Substitutions in a minibinder against a Ferrimicrobium oxidase family protein

The target was a pyridoxamine 5'-phosphate oxidase family protein from Ferrimicrobium sp., or possibly one domain of it. Its site comprised a loop running into an arginine-rich helix, together with neighbouring loops and strands. The binder was a largely helical chain of 92 residues. All structures and binding effects described here were computed, and none is an experimental finding.

Target sequence: MDDSTSHWTKLAVELDEHRNFWLATVNLDNTPHVAPIWGVVLEDRFLFYTSRVSRKARNIIRQPHVGLHLESAENVLIVYGNATDEGLPQHHPDVLTALEQKYDQPGDHDYLPSSDTSYDVLFSLNPTSALGWRLDDFEGSQIRWARKGNR

Starting binder sequence: DDDFSSIDKEFLGANPKALKEILAKMSPEQREKVVEYLEKIRPLYKEFKEGLINGTMSSEELEELWEKIDEDLDILEELLGPEDFDMIFYKR

In silico complex, binder last:
């Protein structure tokens, strides 16, 4: 169990090194929905935000299973888990600060909840498993992680 | 159309360019129905957000209100089509 938690910490660090993510959610008719998101890691938790009326948010509220992955098909990290509704991003000043620090390029702040209150839901990712690899060293770079004891 | 000239971006988060383009393709009758549901949702969503902001509603009350909002959003999505709905209400 401690070993599994330690591995997640390393994966969380890797997530935070990337700006953009793809989020997969499940529509009511069980078809896939995929959309890009921004997110930040705080205390080994991946947190992301969007508008509560968006398809991805409505999907999570109805059924919380998600997939999250990096942009690249050559440097792959895929995380499966459940998203939890943490309420308004504006009620989480530590998250707002972390987002401002991460997304600090010109024009970025227009797309943050500190600037636009239509970004009105914060989710935290509760990971259950992850896998990854680099295409140029597939055998040597493989990552597999799963939460133990809570299947 | 005129009902949307003052869309509160903070309230609904709709993409105004996408909404304008999509509404322009609709018949006046279809457009009027879309506006009707947006105006129906607006006060419910305002109440929901105020309940979240102020902490004045229980989890059960928020869930019940959200379910009403979600039902109306489903109807709005049927009127627009799922792809157009996604384009209008897409946020990062």
């Amino acid at each position: 169990m401690d070993d599994s938690t330690s591995h997640w910490t390393k994966l969380a660090v890797e997530l935070d090194e990337h700006r953009n993510f793809w989020l997969a959610t499940v529509n009511l008719d069980n078809t896939p929905h995929v959309a890009p998101i921004w997110g930040v890691v705080l205390e080994d938790r991946f947190l992301f935000y969007t508008s509560r009326v968006s398809r991805k948010a409505r999907n999570i509220i109805r059924q919380p299973h998600v997939g999250l992955h990096l942009e690249s098909a050559e440097n792959v990290l895929i995380v499966y888990g459940n998203a939890t509704d943490e309420g308004l991003p504006q009620h989480h000043p530590d998250v707002l600060t972390a987002l401002e620090q991460k997304y600090d390029q010109p024009g970025d702040h227009d797309y943050l909840p500190s600037s636009d209150t239509s970004y009105d839901v914060l989710f935290s990712l509760n990971p259950t498993s992850a896998l990854g690899w680099r295409l140029d060293d597939f055998e040597g770079s493989q990552i597999r992680w799963a939460r133990k004891g809570n299947r | 159309d005129d009902d949307f000239s003052s869309i509160d971006k903070e309230f609904l988060g709709a993409n105004p360019k996408a909404l304008k383009e999509i509404l322009a393709k609709m018949s006046p009758e279809q457009r009027e129905k879309v506006v009707e549901y947006l105006e129906k949702i607006r006060p419910l969503y305002k109440e929901f957000k105020e309940g979240l902001i102020n902490g004045t509603m229980s989890s059960e009350e928020l869930e019940e209100l959200w379910e009403k909002i979600d039902e109306d959003l489903d109807i709005l999505e049927e009127l627009l089509g799922p792809e157009d709905f996604d384009m209008i209400f897409y946020k990062r």

In the starting model, the binder's third helix lay against target Arg52, Val53, Leu88 and Asp120. Its fourth helix presented carboxylates to target Arg55, Arg58 and Arg62, while its fifth helix and tail reached target His33, Pro36, Trp38 and the loop around Ser118. Each variant was made from, and compared with, the working design, meaning the best one up to that point.

1. Variant L52M/E77D was predicted to be affinity-enhancing. In the binder's third helix, Leu52 had touched only target Leu88, whereas the longer, flexible methionine also lay against target Arg52. In the fourth helix, Asp77 kept the glutamate's salt bridges to target Arg55 and Arg58, and nearby binder Asp86 gained one to Arg55. Broader packing and the added charge pairing may both have helped, but their effects were not separated. Both substitutions were carried forward.

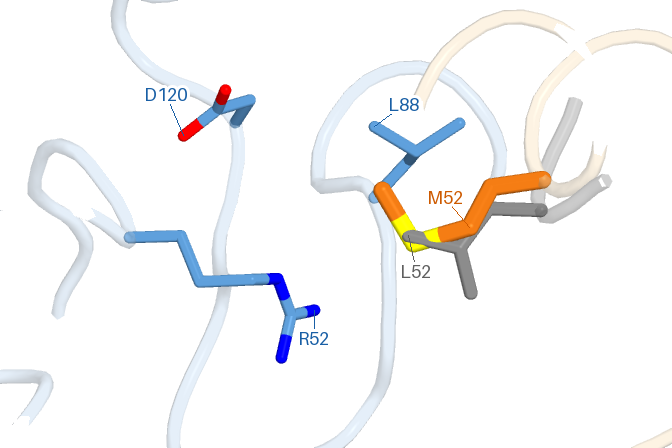
L52M is shown near target Arg52, Leu88 and Asp120, with the old side chain gray, the new one orange and target residues blue. Dashes in these pictures mark polar contacts in a single prediction; the text goes by what most predictions agree on, which may be fewer bonds.

2. When introduced into this binder, F85Y improved predicted binding. Phe85, in the binder's fifth helix, had only grazed target Val53, Arg55 and Arg58. Tyrosine formed hydrogen bonds to the Val53 backbone and to Arg58, and also packed against that arginine. The added hydroxyl probably gave a loosely placed ring specific polar partners. Tyr85 joined the working design.

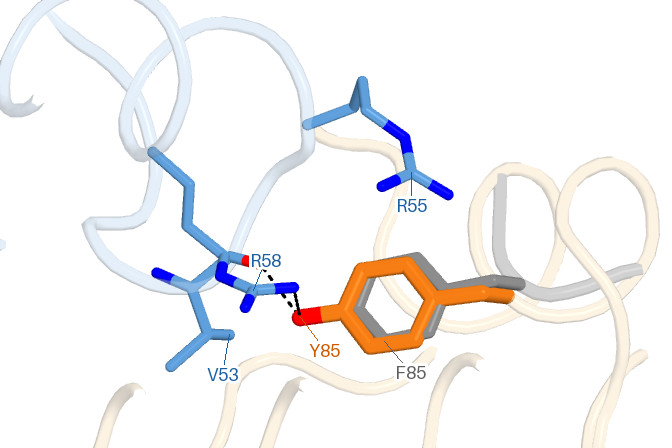
F85Y is shown with target Val53, Arg55 and Arg58.

3. If Y45W/K49R/D70P/R92Q was introduced, binding was expected to weaken greatly. Binder Trp45 added packing against target Arg52 but lost the tyrosine's hydrogen bond to target Asp120, while binder Arg49 kept the lysine's polar contacts. At the binder's terminus, Gln92 still touched target Trp38 but no longer Tyr111. Pro70 gave up the aspartate's salt bridges to target Arg58 and Arg62, and binder Tyr85 lost its hydrogen bond to Arg58. Because proline also distorts helices, D70P was a plausible main cause, though it was not tested alone. The variant was discarded.

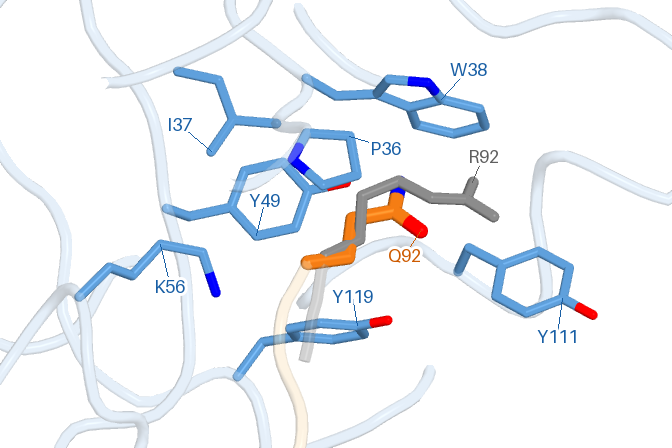
R92Q is shown with target Pro36, Ile37, Trp38, Tyr49, Lys56, Tyr111 and Tyr119.

4. With I53E/R92I, computed binding came out about equal to that of the working design. Like the isoleucine before it, Glu53 in the binder's third helix packed against target Leu88 and hydrogen-bonded through its backbone to target His91. Binder Ile92 stayed against target Tyr111 and traded contact with Trp38 for a backbone hydrogen bond to Tyr119. The preserved or exchanged contacts suggested some tolerance at both positions. Neither substitution was retained.

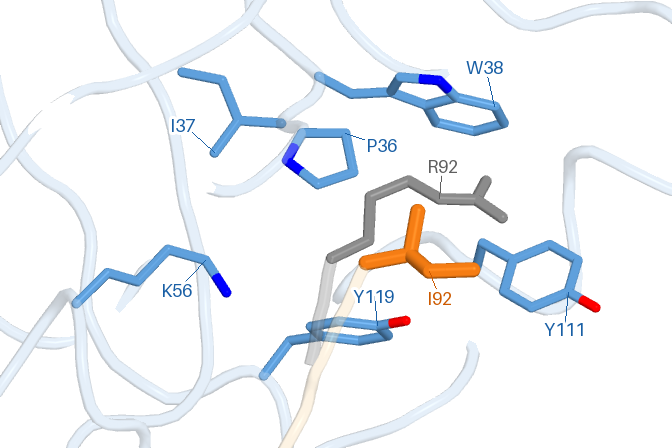
R92I is shown with target Pro36, Ile37, Trp38, Lys56, Tyr111 and Tyr119.

5. The model marked D74S/P82S/Y90E/R92Q as probably a better binder. Tyr90, in the binder's tail, had rested on target Pro36. Glutamate instead packed against target Ser54 and Arg55, hydrogen-bonded to the backbone of Arg55 and Lys56, and formed a salt bridge with Lys56, a good chemical match for this basic segment. Binder Ser74 replaced salt bridges to target Arg58 and Arg62 with a hydrogen bond to Arg58, and binder Ser82 kept the proline's backbone bond to Arg55. Binder Gln92 left target Trp38 and Tyr111 and bonded through its backbone to Tyr119. The gain could not be assigned to one substitution, and all four were carried forward.

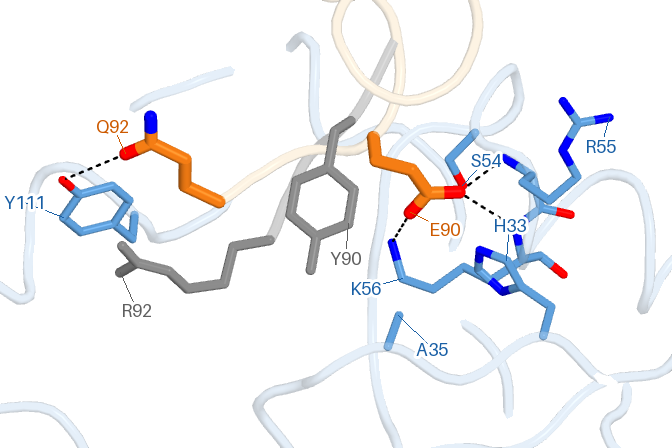
R92Q and Y90E are shown with target His33, Ala35, Ser54, Arg55, Lys56 and Tyr111, with the old binder laid onto the new pose.

6. Variant E90N was predicted to be affinity-preserving. Binder Asn90 lost the salt bridge to target Lys56 and the packing on Ser54 and Arg55, but kept a hydrogen bond to the Arg55 backbone and added one to target His33. A negative charge thus appeared dispensable here when a neutral polar group found other partners. The working design kept Glu90.

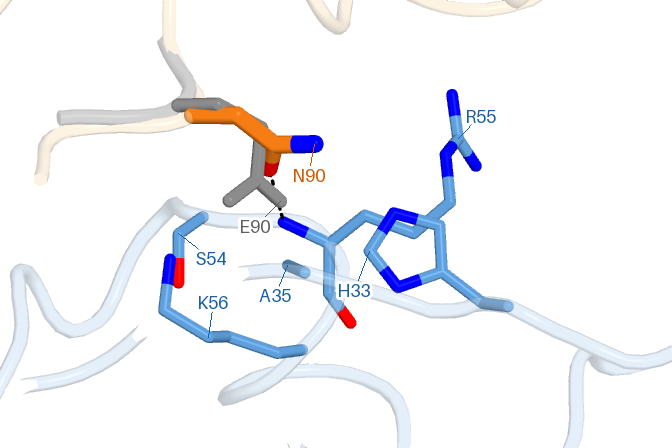
E90N is shown with target His33, Ala35, Ser54, Arg55 and Lys56.

7. When introduced into this binder, M52R/Q92P impaired predicted binding. The new arginine at binder position 52 packed against target Gly87 and Leu88 and formed a salt bridge with target Asp85. However, it also brought a positive charge close to target Arg52, where methionine had packed. Binder Pro92 touched target Tyr111 but lost the backbone bond to Tyr119. Charge repulsion was a reasonable explanation, although the proline may have contributed. Both substitutions were dropped.

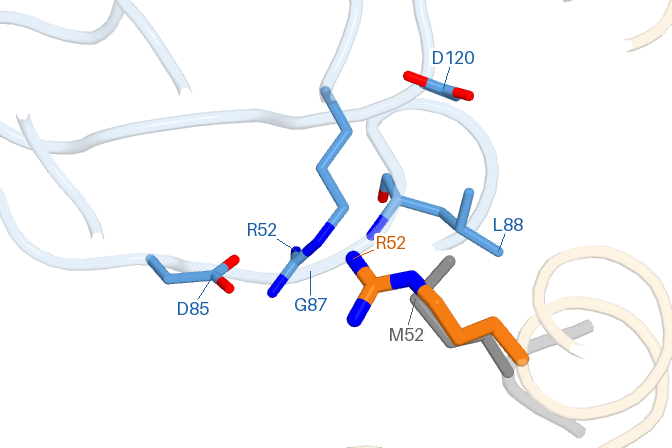
M52R is shown with target Arg52, Asp85, Gly87, Leu88 and Asp120.

8. If Y45H/I53E/S74D/E90Y was introduced, the model expected binding to weaken. Binder His45 scarcely reached target Val53 and Asp120, both of which the longer tyrosine had engaged. Binder Tyr90 returned to target Pro36, abandoning the polar contacts with Arg55 and Lys56. Binder Glu53 preserved the isoleucine's contacts, and binder Asp74 regained salt bridges to target Arg58 and Arg62. The losses at positions 45 and 90 seemed to outweigh the restored charge pairs, and the working design was unchanged.

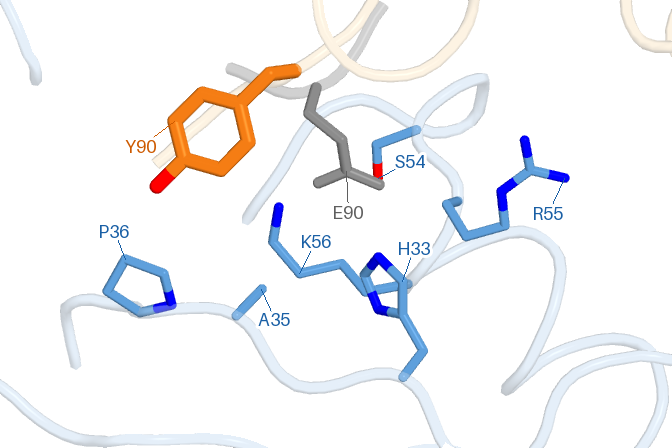
E90Y is shown with target His33, Ala35, Pro36, Ser54, Arg55 and Lys56.

9. With S74N/Y85I, computed binding came out far weaker than for the working design. Binder Asn74 maintained the serine's hydrogen bond to target Arg58. Binder Ile85, shorter than tyrosine and without a hydroxyl, lost the bonds to target Val53 and Arg58 and only brushed Arg55 and Arg58. Binder Asp86 and Glu90 also stopped packing against Arg55. Taken with the result for F85Y, this pointed to position 85 as the likelier cause. The variant was set aside.

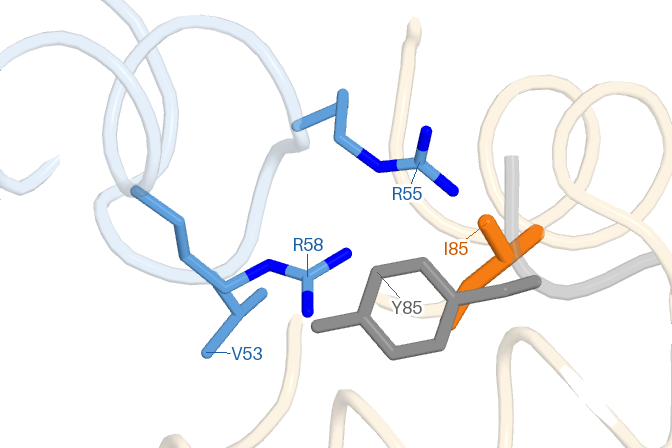
Y85I is shown with target Val53, Arg55 and Arg58.

10. F11Y was modelled as probably a neutral change. Phe11, in the binder's first helix, had only skimmed target Asp120, and tyrosine made no lasting contact. Unlike the same substitution at position 85, this one gave the hydroxyl no steady partner on the target. Phe11 was kept.

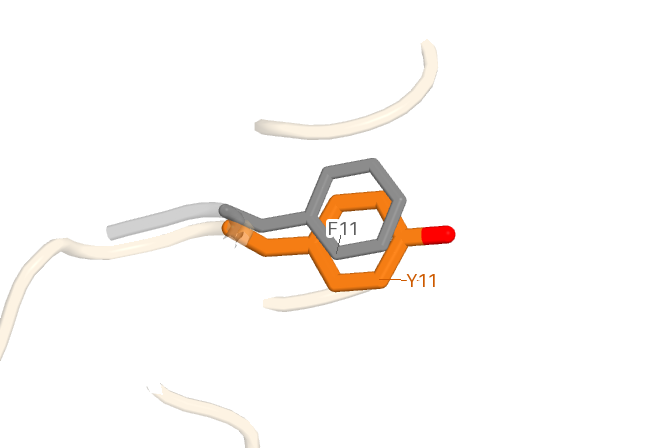
F11Y is shown with no target residue close enough to be drawn.

11. Variant D84N was classed by the prediction as affinity-preserving. Although it sat beside Tyr85 in the binder's fifth helix, neither Asp84 nor Asn84 held a steady contact with the target, so removing the charge presumably cost little. The substitution was not adopted.

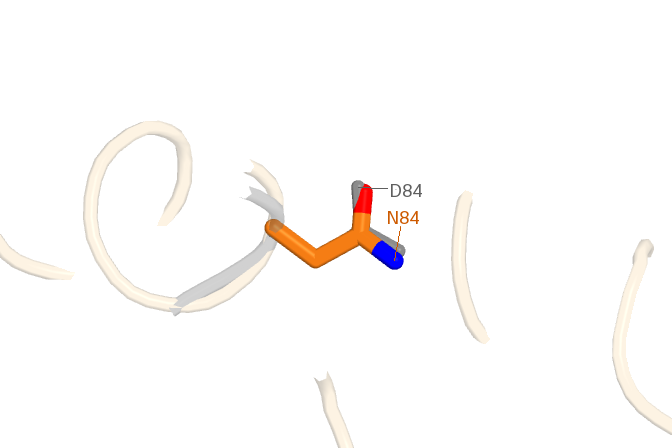
D84N is shown with no target residue near enough to appear.

12. When introduced into this binder, F48D/I53Y/L73H/F89R severely impaired predicted binding. No reliable bound arrangement emerged, so the new contacts could not be read. Previously, binder Phe48 had packed on target Arg52, binder Ile53 on target Leu88, and binder Leu73 and Phe89 on target Val53. Putting charged or more polar groups at all these positions may have dismantled the nonpolar face or disturbed the binder's fold. The variant was discarded.

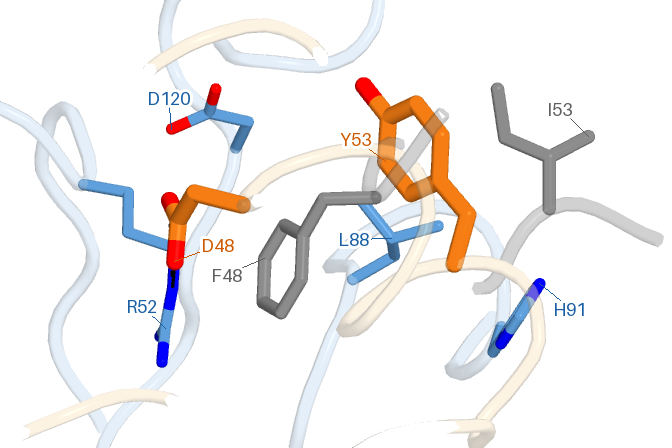
I53Y and F48D are shown with target Arg52, Leu88, His91 and Asp120.

13. If Y45R/D86Q/E90R/Q92N was introduced, binding was expected to fall sharply. Binder Arg45 still packed on target Val53 and now formed a salt bridge with Asp120. Binder Gln86 exchanged its salt bridge to target Arg55 for a hydrogen bond to His33, binder Arg90 made no stable contact, and binder Asn92 lost the backbone bond to target Tyr119. Removing two carboxylates and adding a cation near target Arg55 and Lys56 probably spoiled the charge match. None of these substitutions was kept.

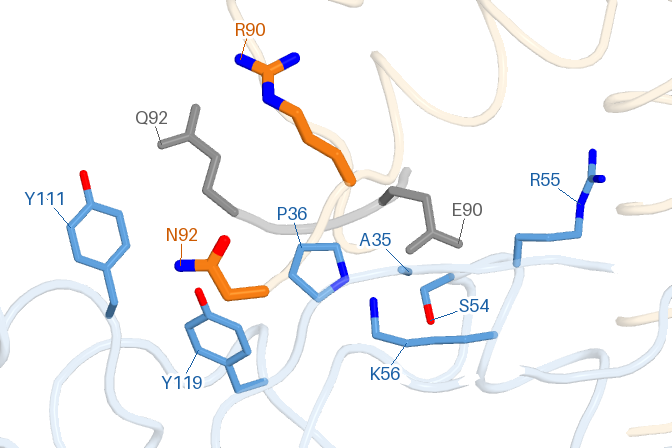
Q92N and E90R are shown with target Ala35, Pro36, Ser54, Arg55, Lys56, Tyr111 and Tyr119.

14. With E10Y/Q92M, computed binding was roughly level with that of the working design. Glu10, in the binder's first helix, had made only glancing contact with target Ser118, and tyrosine made none that lasted. Binder Met92 traded the backbone bond to target Tyr119 for packing on Ile37 and Trp38, again suggesting that the terminus could settle in several comparable ways. The working design stayed as it was.

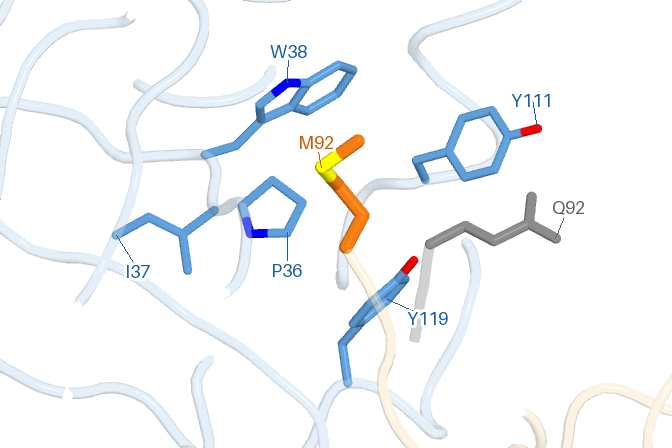
Q92M is shown with target Pro36, Ile37, Trp38, Tyr111 and Tyr119.

15. L12Y/L73D/S74Q/K91T was modelled as probably a much worse binder. Binder Tyr12 and Asp73 both gave up leucine packing on target Val53, although Asp73 gained salt bridges to target Arg55, Arg58 and Arg62. Binder Gln74 left Arg58 for target Leu28. Binder Lys91 had packed against target Ser51 and Tyr119, paired with Asp116 and hydrogen-bonded to Ser118, and the short threonine did none of this. The new salt bridges apparently could not offset these losses, whose individual weights remained unknown. The variant was not taken forward.

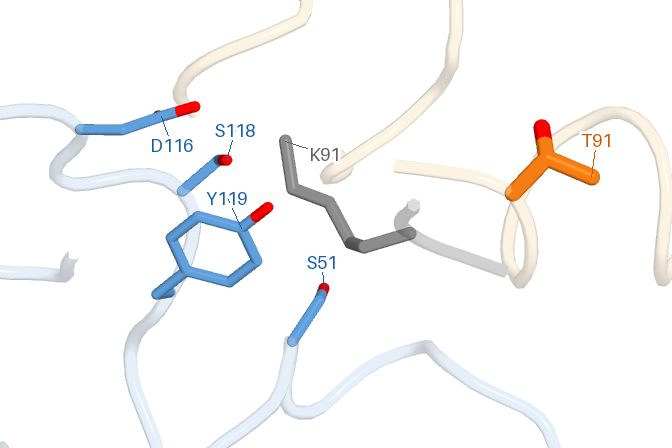
K91T is shown with target Ser51, Asp116, Ser118 and Tyr119.

The best design overall was variant 5, which differed from the start by L52M/D74S/E77D/P82S/F85Y/Y90E/R92Q. It was predicted to bind far better than the starting binder, and its interface was modelled with confidence.

Final binder sequence: DDDFSSIDKEFLGANPKALKEILAKMSPEQREKVVEYLEKIRPLYKEFKEGMINGTMSSEELEELWEKIDEDLSILDELLGSEDYDMIFEKQ

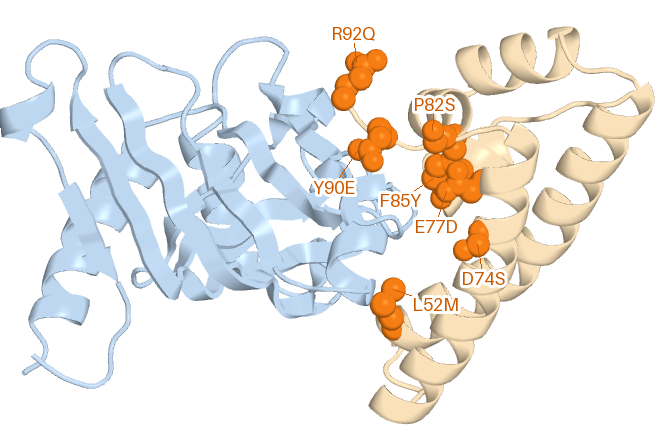
The whole final complex is shown with the target pale blue, the binder pale orange and the side chains that differ from the start as orange spheres.

The predictions favored a binder that covered target Val53 and its neighbours with nonpolar side chains while offering acidic or hydrogen-bonding groups to the adjacent basic helix. Binder Leu12, Tyr45, Leu73 and Phe89 surrounded Val53, and binder Phe48, Met52 and Trp66 packed against target Arg52. The clearest single preference was for tyrosine at binder position 85, bridging the target's Val53 backbone and Arg58. Carboxylates at binder positions 70, 77 and 86 complemented target Arg55 and Arg58, and position 90 suited glutamate or asparagine. On the acidic side of the site, binder Tyr45 and Lys49 engaged target Asp120, and binder Lys91 reached target Asp116. Binder positions 10, 11, 84 and 92 tolerated some change.

Judged mostly from combined substitutions, the predictions disfavored positive charge beside target Arg52, Arg55 or Lys56, proline within the binder's fourth helix, shorter side chains at binder positions 45, 85 and 91, and the sacrifice of nonpolar packing for additional salt bridges.